The target is a bacterial mRNA interferase.

Target sequence: MLRGQIWLYRADPTVGDEIGKTRPCVIVSNDEIGVLRLKVVVPITGWSDVFAKIPWMVRIEPTSENGLSKLSVADGFQVRSVSEQRLIKQVGTVSEETIQELGLALAVVLNI

Starting minibinder: SRRAAPLSRAEVRELFRLRYEDLRADGLGDAAMRSFYRFAKQFWPDDLNDALFAEIMRELRAQ

Structure prediction before any mutation:
């Protein structure tokens, strides 16, 4: 589990009726930080044209290397820490350019 | 200084509809939508207001 990899992760159920849905996410945490069995991830969803105007959204085109099947977006506002046990299956790896764009998107979210 | 390019009313509705579907997929509810509205208002203070947000939430809940 390395920075820049796309994994399917199991979202935790909260108050409500839905249980155990899986979603793609990008690992963005530093690989050198391994004291806890946690990863920091950015969830991925399907693209909508409105996202081109959203400063914390990162467009990801499908490639053989990233394993996505459609035009997608990484949602920096949804950045979260997850247990490694919730990361089920690797689907690919994003480009270095996409990782740099995620850094800028997270800077917007974190006001840094 | 956090302002982004203006959104049309249709784009606001689409953004909030897509956000609502994402939050439901994660098992999150209406409180998370209100938190998102407060965050989004920093970028689009002229395109978002409490009345529009309430209208959008009524429409989304009716689905």
């Amino acid at each position: 589990m390395l920075r820049g990899q796309i994994w399917l992760y199991r979202a935790d159920p909260t108050v409500g009726d839905e249980i155990g849905k899986t979603r793609p996410c990008v690992i963005v945490s530093n690989d050198e930080i391994g004291v806890l069995r946690l990863k920091v991830v950015v969830p991925i969803t399907g693209w909508s044209d409105v996202f081109a105007k959203i400063p914390w959204m990162v467009r990801i085109e499908p490639t053989s290397e990233n394993g996505l099947s459609k035009l997608s977006v990484a949602d920096g506002f949804q950045v979260r820490s997850v247990s490694e046990q919730r990361l089920i299956k690797q689907v690919g790896t994003v480009s270095e350019e996409t990782i740099q764009e995620l850094g800028l998107a997270l800077a917007v979210v974190l006001n840094i | 200084s956090r302002r982004a390019a203006p959104l049309s009313r249709a784009e606001v509705r689409e953004l909030f509809r897509l956000r609502y579907e994402d939050l439901r997929a994660d098992g999150l509810g209406d409180a998370a939508m209100r938190s998102f509205y407060r965050f989004a208002k920093q970028f689009w203070p002229d395109d978002l207001n409490d009345a529009l947000f309430a209208e959008i939430m009524r429409e989304l809940r009716a689905q």

All structures and binding effects described here are computed predictions, not experimental measurements.

The first mutant changed P to F at position 6, in a binder loop, and R to F at position 24, in helix 1. The starting design, the first incumbent, could not be placed reliably on the target, so neither residue had known partners. The mutant ranked lower. Its placement was also uncertain, leaving no contacts to explain the drop.

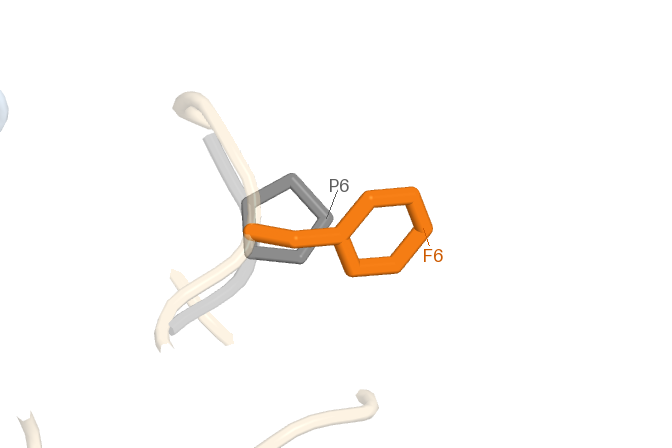
P to F at position 6, with no target residue near enough to draw; close-ups show old side chains in gray, new ones in orange and target residues in blue. In every panel, a dashed line is a polar contact in that particular model; the discussion ignores those that don't recur across predictions.

Next came E to P at position 11 in helix 1 and F to R at position 36 in helix 2, again with no known contacts. This pair scored below the incumbent and found no settled pose. Proline tends to break helices and arginine is costly to bury, so either edit could have been responsible.

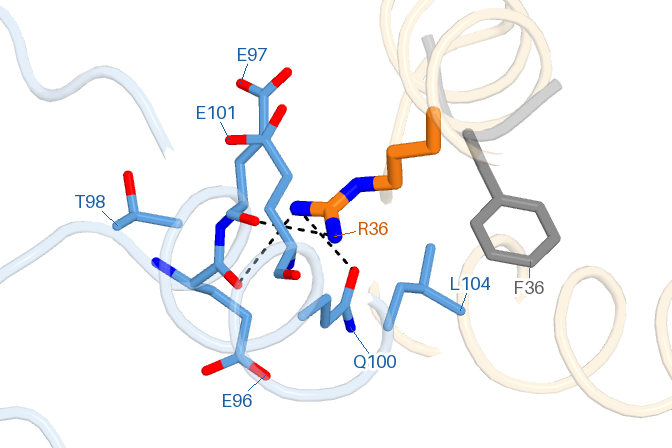
F to R at position 36, with the old binder laid onto the new pose, near target E97, Q100, E101 and L104.

Two aromatic residues with undefined partners were then edited: F to L at position 39 in helix 2, and W to Y at position 44 in the following loop. The ranking hardly moved, and the starting design stayed. The binder's placement remained unresolved.

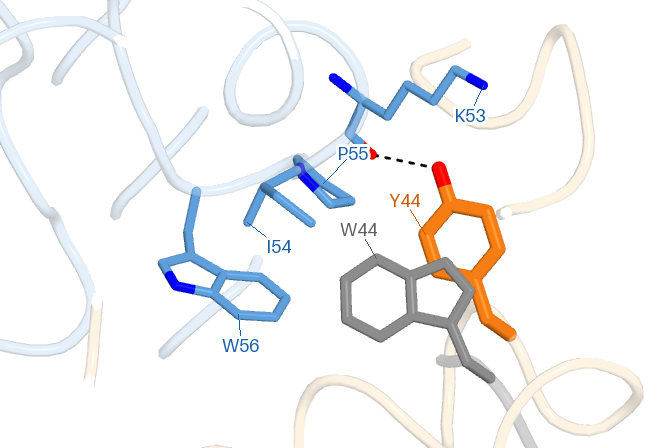
W to Y at position 44, beside target K53, I54, P55 and W56.

Another mutant combined D to N at position 26 in helix 1 with F to Y at position 43 in helix 2, neither yet assigned a contact. The modelled interaction got weaker. One edit removed a charge and the other added a hydroxyl, but without a trustworthy pose the cause was unclear.

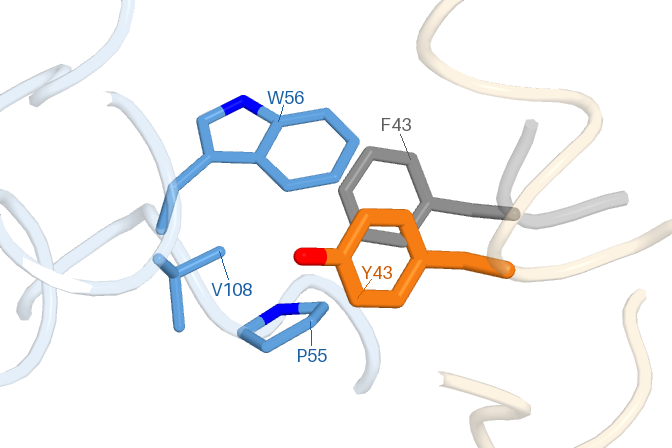
F to Y at position 43, beside target P55, W56 and V108.

D to E at position 22 lengthened an acidic side chain of helix 1 whose partners were unknown. It scored about level with the incumbent and was not kept. The extra reach did not settle the binder on the target.

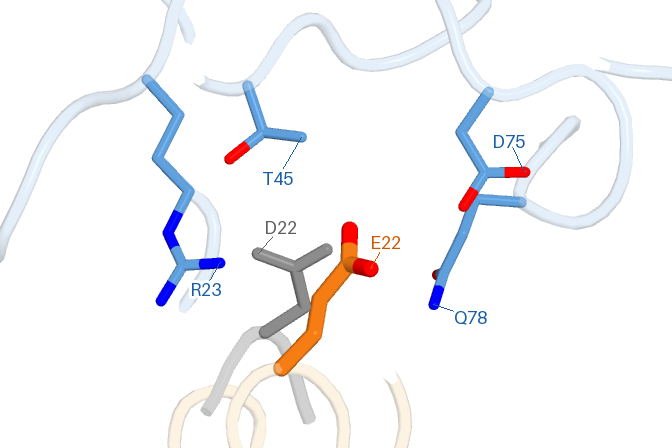
D to E at position 22, with target R23, T45, D75 and Q78.

R to K at position 19 exchanged one basic residue for another in helix 1, where the arginine had no defined partner. The modelled interaction became far stronger, and this mutant became the incumbent. The binder now had a well-defined pose, with K19 forming a salt bridge to target D75. Since both residues are positive, the likely difference was shape: lysine's compact amino group may fit where arginine's broad guanidinium group did not.

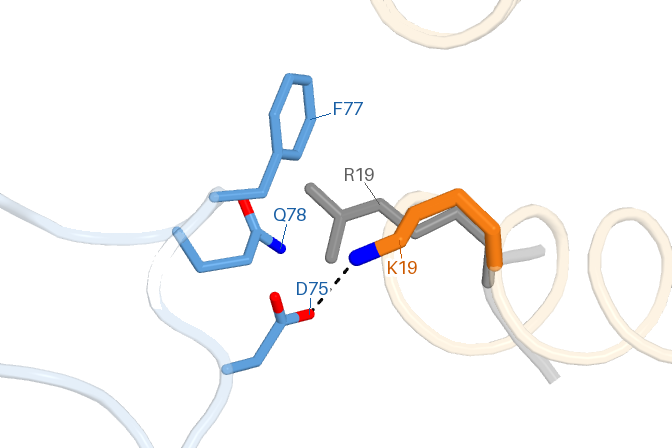
R to K at position 19, with target D75, F77 and Q78.

On that background, K to M at position 19 was paired with F to L at position 39. K19 had bridged to target D75, while F39 had rested against target W56, F77 and V109. The mutant ranked lower. M19 touched target F77 but could not form the salt bridge, and L39 no longer reached V109. Binder R2 and A4 also lost contacts, although D22 and L23 gained some. The missing charge, the smaller side chain or both probably mattered.

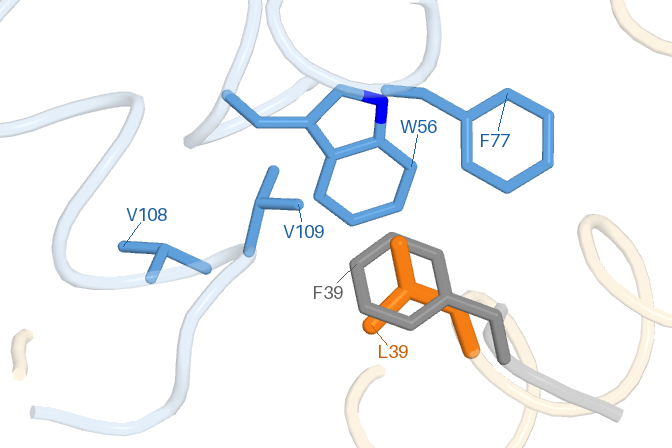
F to L at position 39, among target W56, F77, V108 and V109.

The next edits were A to L at position 25, a helix 1 site with no consistent target contact, and F to W at position 39, the ring against target W56, F77 and V109. The result scored far below the incumbent. It could no longer be placed reliably. Tryptophan may have been too bulky for that patch, though the leucine could also have interfered.

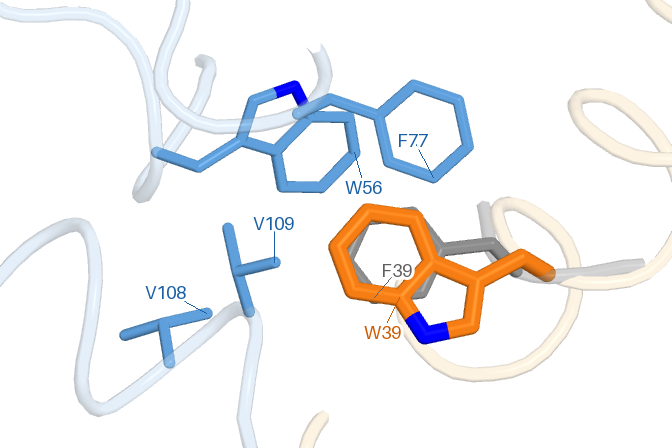
F to W at position 39, among target W56, F77, V108 and V109.

R to F at position 2 came with L to F at position 23. In the binder's opening loop, R2 had hydrogen-bonded to target N111 and the backbone of V108; in helix 1, L23 had only grazed target Q78. The mutant ranked about the same and was set aside. F2 made no lasting contact and binder A4 left target P55, but F23 lay against target F77 and Q78, and binder D26 gained a hydrogen bond to target Y9. Gains and losses may have cancelled.

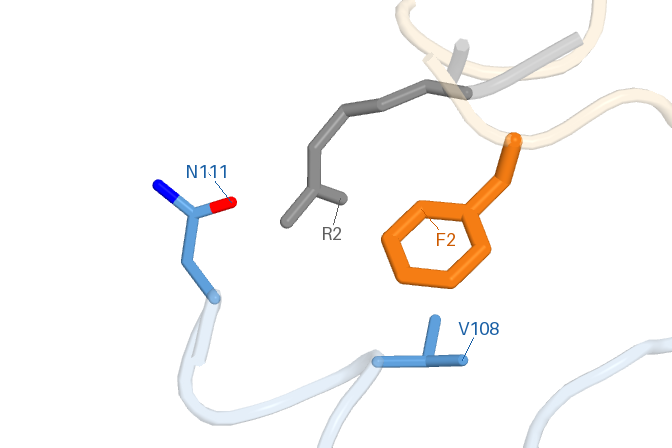
R to F at position 2, near target V108 and N111.

Helix 1 then received A to E at position 10 and D to Q at position 22. A10 had no regular partner. D22 had formed a salt bridge with target R23 and a hydrogen bond with Q78, while sitting near the like charge of target D75. The modelled interaction got much weaker, and the pose became uncertain. Glutamine may have been too long to fit without a salt bridge to compensate, but the effect of E10 could not be separated.

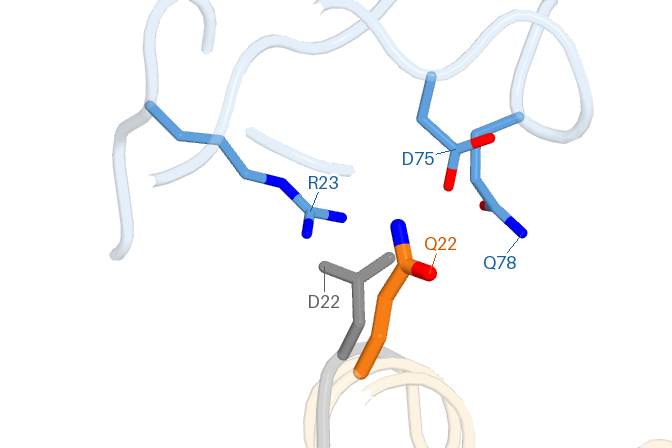
D to Q at position 22, with target R23, D75 and Q78.

Q to E at position 42 was combined with W to Y at position 44. Q42, in helix 2, had no stable contact, while W44 lay against target I54, P55 and W56. This mutant ranked higher, and both edits were carried forward. Y44 kept I54 and W56 as neighbours and hydrogen-bonded to the backbone of target K53, while binder D26 gained a bond to target Y9. Tyrosine's mix of ring and hydroxyl plausibly suited the edge of this hydrophobic patch. E42 made no steady contact, but an indirect contribution remained possible. The same tyrosine had brought no gain earlier, alongside L39 and before K19, so any benefit seemed to depend on context.

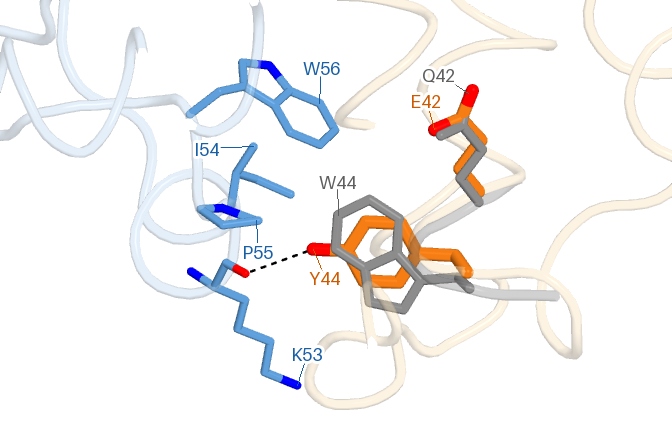
W to Y at position 44 and Q to E at position 42, with target K53, I54, P55 and W56.

The following mutant carried D to W at position 26 and F to W at position 36. D26 had bonded to target Y9 and formed salt bridges with target R23 and R80; F36 had leaned on target W56 and F77. It ranked far lower, with no dependable pose. Removing an acid from between arginines was a plausible cause, as was crowding at position 36.

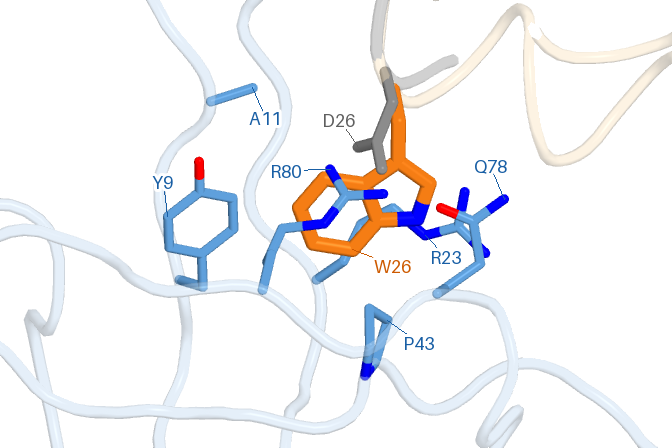
D to W at position 26, with target Y9, R23, Q78 and R80 among the residues drawn.

R to E at position 9 reversed a charge at a helix 1 site that made no sustained contact. The modelled interaction was essentially unchanged, and the incumbent stayed. E9 did not engage the target either, which probably explained the indifference.

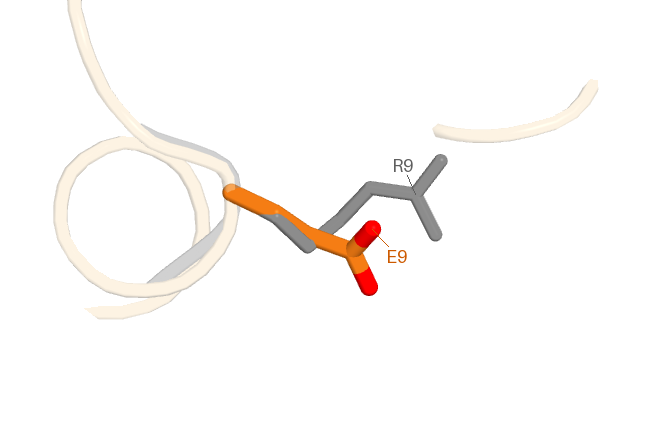
R to E at position 9, with no target residue close enough to show.

R to E at position 9 then returned with D to S at position 22. D22 still paired with target R23 and Q78, close to the negative D75. The mutant scored above the incumbent and replaced it, bringing both edits along. S22 hydrogen-bonded to target R23 and Q78 through both side chain and backbone. Binder K19 added contacts with target F77 and Q78, and binder L23 settled against Q78. Because E9 alone had changed little, serine probably deserved the credit. It seemed to relieve repulsion from D75 while being small enough, unlike glutamine, to let the helix sit closely.

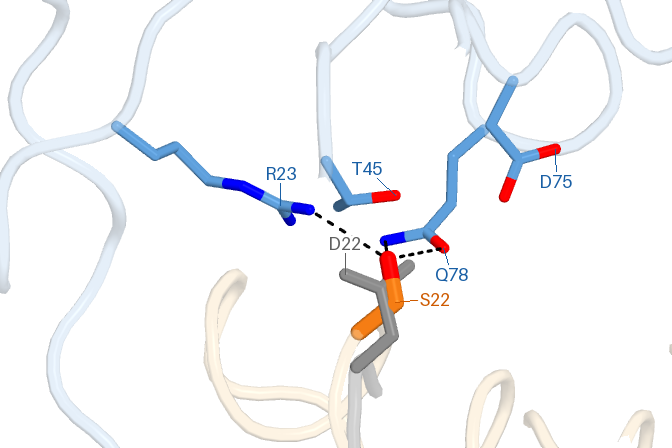
D to S at position 22, with target R23, T45, D75 and Q78.

A to Q at position 25 was tried with F to N at position 43. By now A25 touched target R23, and F43 covered target P55, W56 and V108. The modelled interaction weakened. Q25 added a hydrogen bond to R23 and binder A40 met target W56, but N43 retained only W56, and binder R2 and A4 lost contacts. Replacing a ring with a small polar group on a hydrophobic surface likely outweighed the gains.

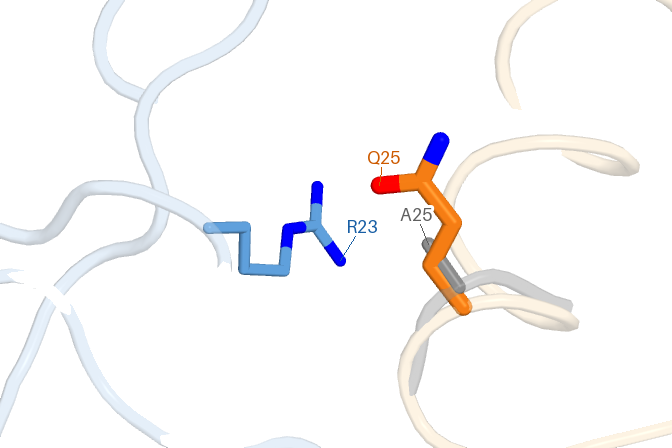
A to Q at position 25, beside target R23.

Then came E to A at position 14 and D to Q at position 26, both in helix 1. E14 had merely brushed target S48 and V50, whereas D26 bonded to target Y9 and Q78 and paired with R23 and R80. The mutant fell far below the incumbent. A14 had no steady partner, and Q26 hydrogen-bonded to Q78 and R80 without any salt bridge. Binder K19 and S22 also lost contacts. The missing charge at position 26 was the likelier cause, although it was not tested alone.

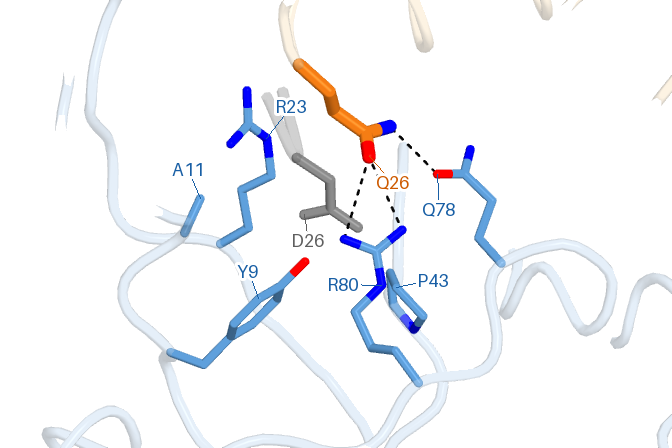
D to Q at position 26, with target Y9, R23, Q78 and R80 among its neighbours.

E to V at position 11 replaced a glutamate that lay against target V50 and K53 and formed a salt bridge with the lysine. This single edit ranked far lower. No reliable pose remained. Short, branched valine cannot pair with lysine and is less suited to helices, and both properties may have counted.

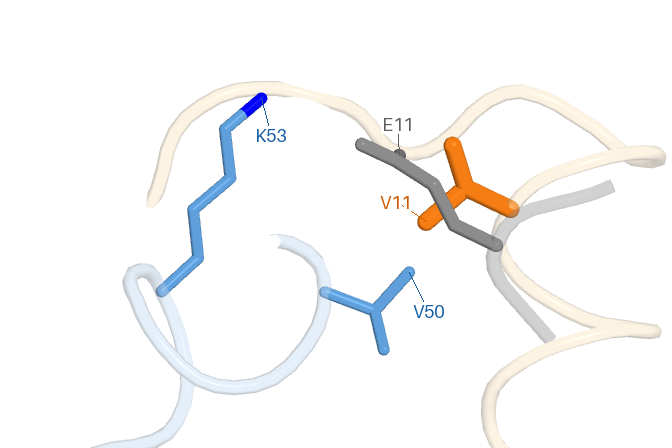
E to V at position 11, beside target V50 and K53.

F to M at position 36 put a flexible hydrophobic chain in place of the ring touching target W56 and F77. The modelled interaction became much weaker, and the binder lost its defined placement. Hydrophobicity alone was apparently insufficient. Mutants with arginine or tryptophan here had also ranked lower, albeit with other edits, which fitted a preference for phenylalanine's size and flat shape.

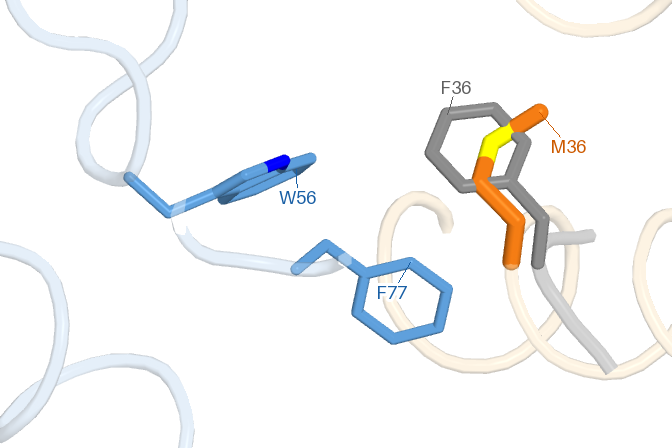
F to M at position 36, beside target W56 and F77.

L to M at position 15 was paired with F to G at position 39. L15, in helix 1, had nestled against target F51 and I54, and F39 against target W56, F77 and V109. The pair scored far below the incumbent and gave no clear pose. Glycine probably left a gap and loosened helix 2, though methionine's share was unknown.

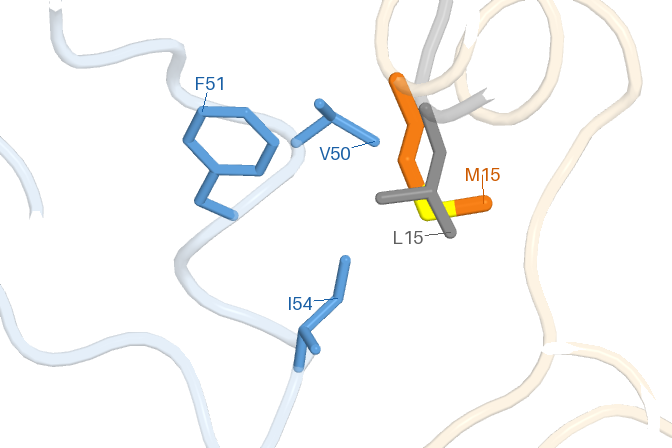
L to M at position 15, near target V50, F51 and I54.

The best design overall therefore carried R to E at position 9, R to K at position 19, D to S at position 22, Q to E at position 42 and W to Y at position 44. It ranked far higher than the start and had a confidently predicted interface.

Final sequence: SRRAAPLSEAEVRELFRLKYESLRADGLGDAAMRSFYRFAKEFYPDDLNDALFAEIMRELRAQ

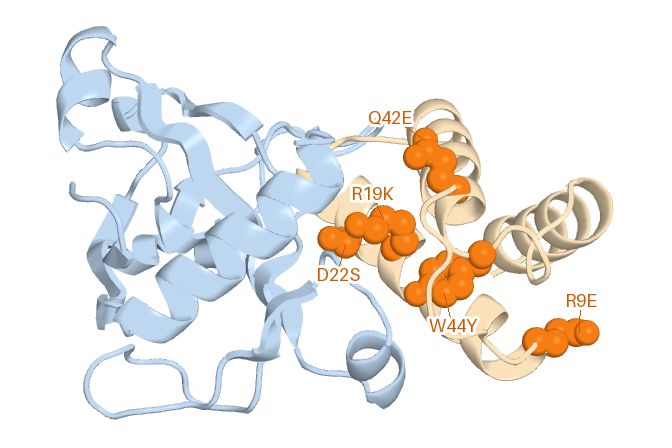
The whole final complex, with the target pale blue, the binder pale orange and side chains that differ from the start as orange spheres.

The predictions favored a binder that matched both a hydrophobic and a polar region of this target. Binder F36, F39 and F43 gathered around target W56, with Y44 at the edge bonding to the backbone of target K53. Binder L7, L15 and L18 covered target F51 and I54, although none was tested alone. Along helix 1, the preferred pattern was an acid at position 11 for target K53, lysine at 19 for target D75, a small neutral hydrogen-bonding residue at 22 for target R23 and Q78, and an acid at 26 for target R23 and R80. Position 9 tolerated either charge. The predictions argued against arginine at 19, an acid or a long side chain at 22, neutralizing 11 or 26, and replacing the phenylalanines at 36, 39 and 43, though several of these lessons came from paired edits.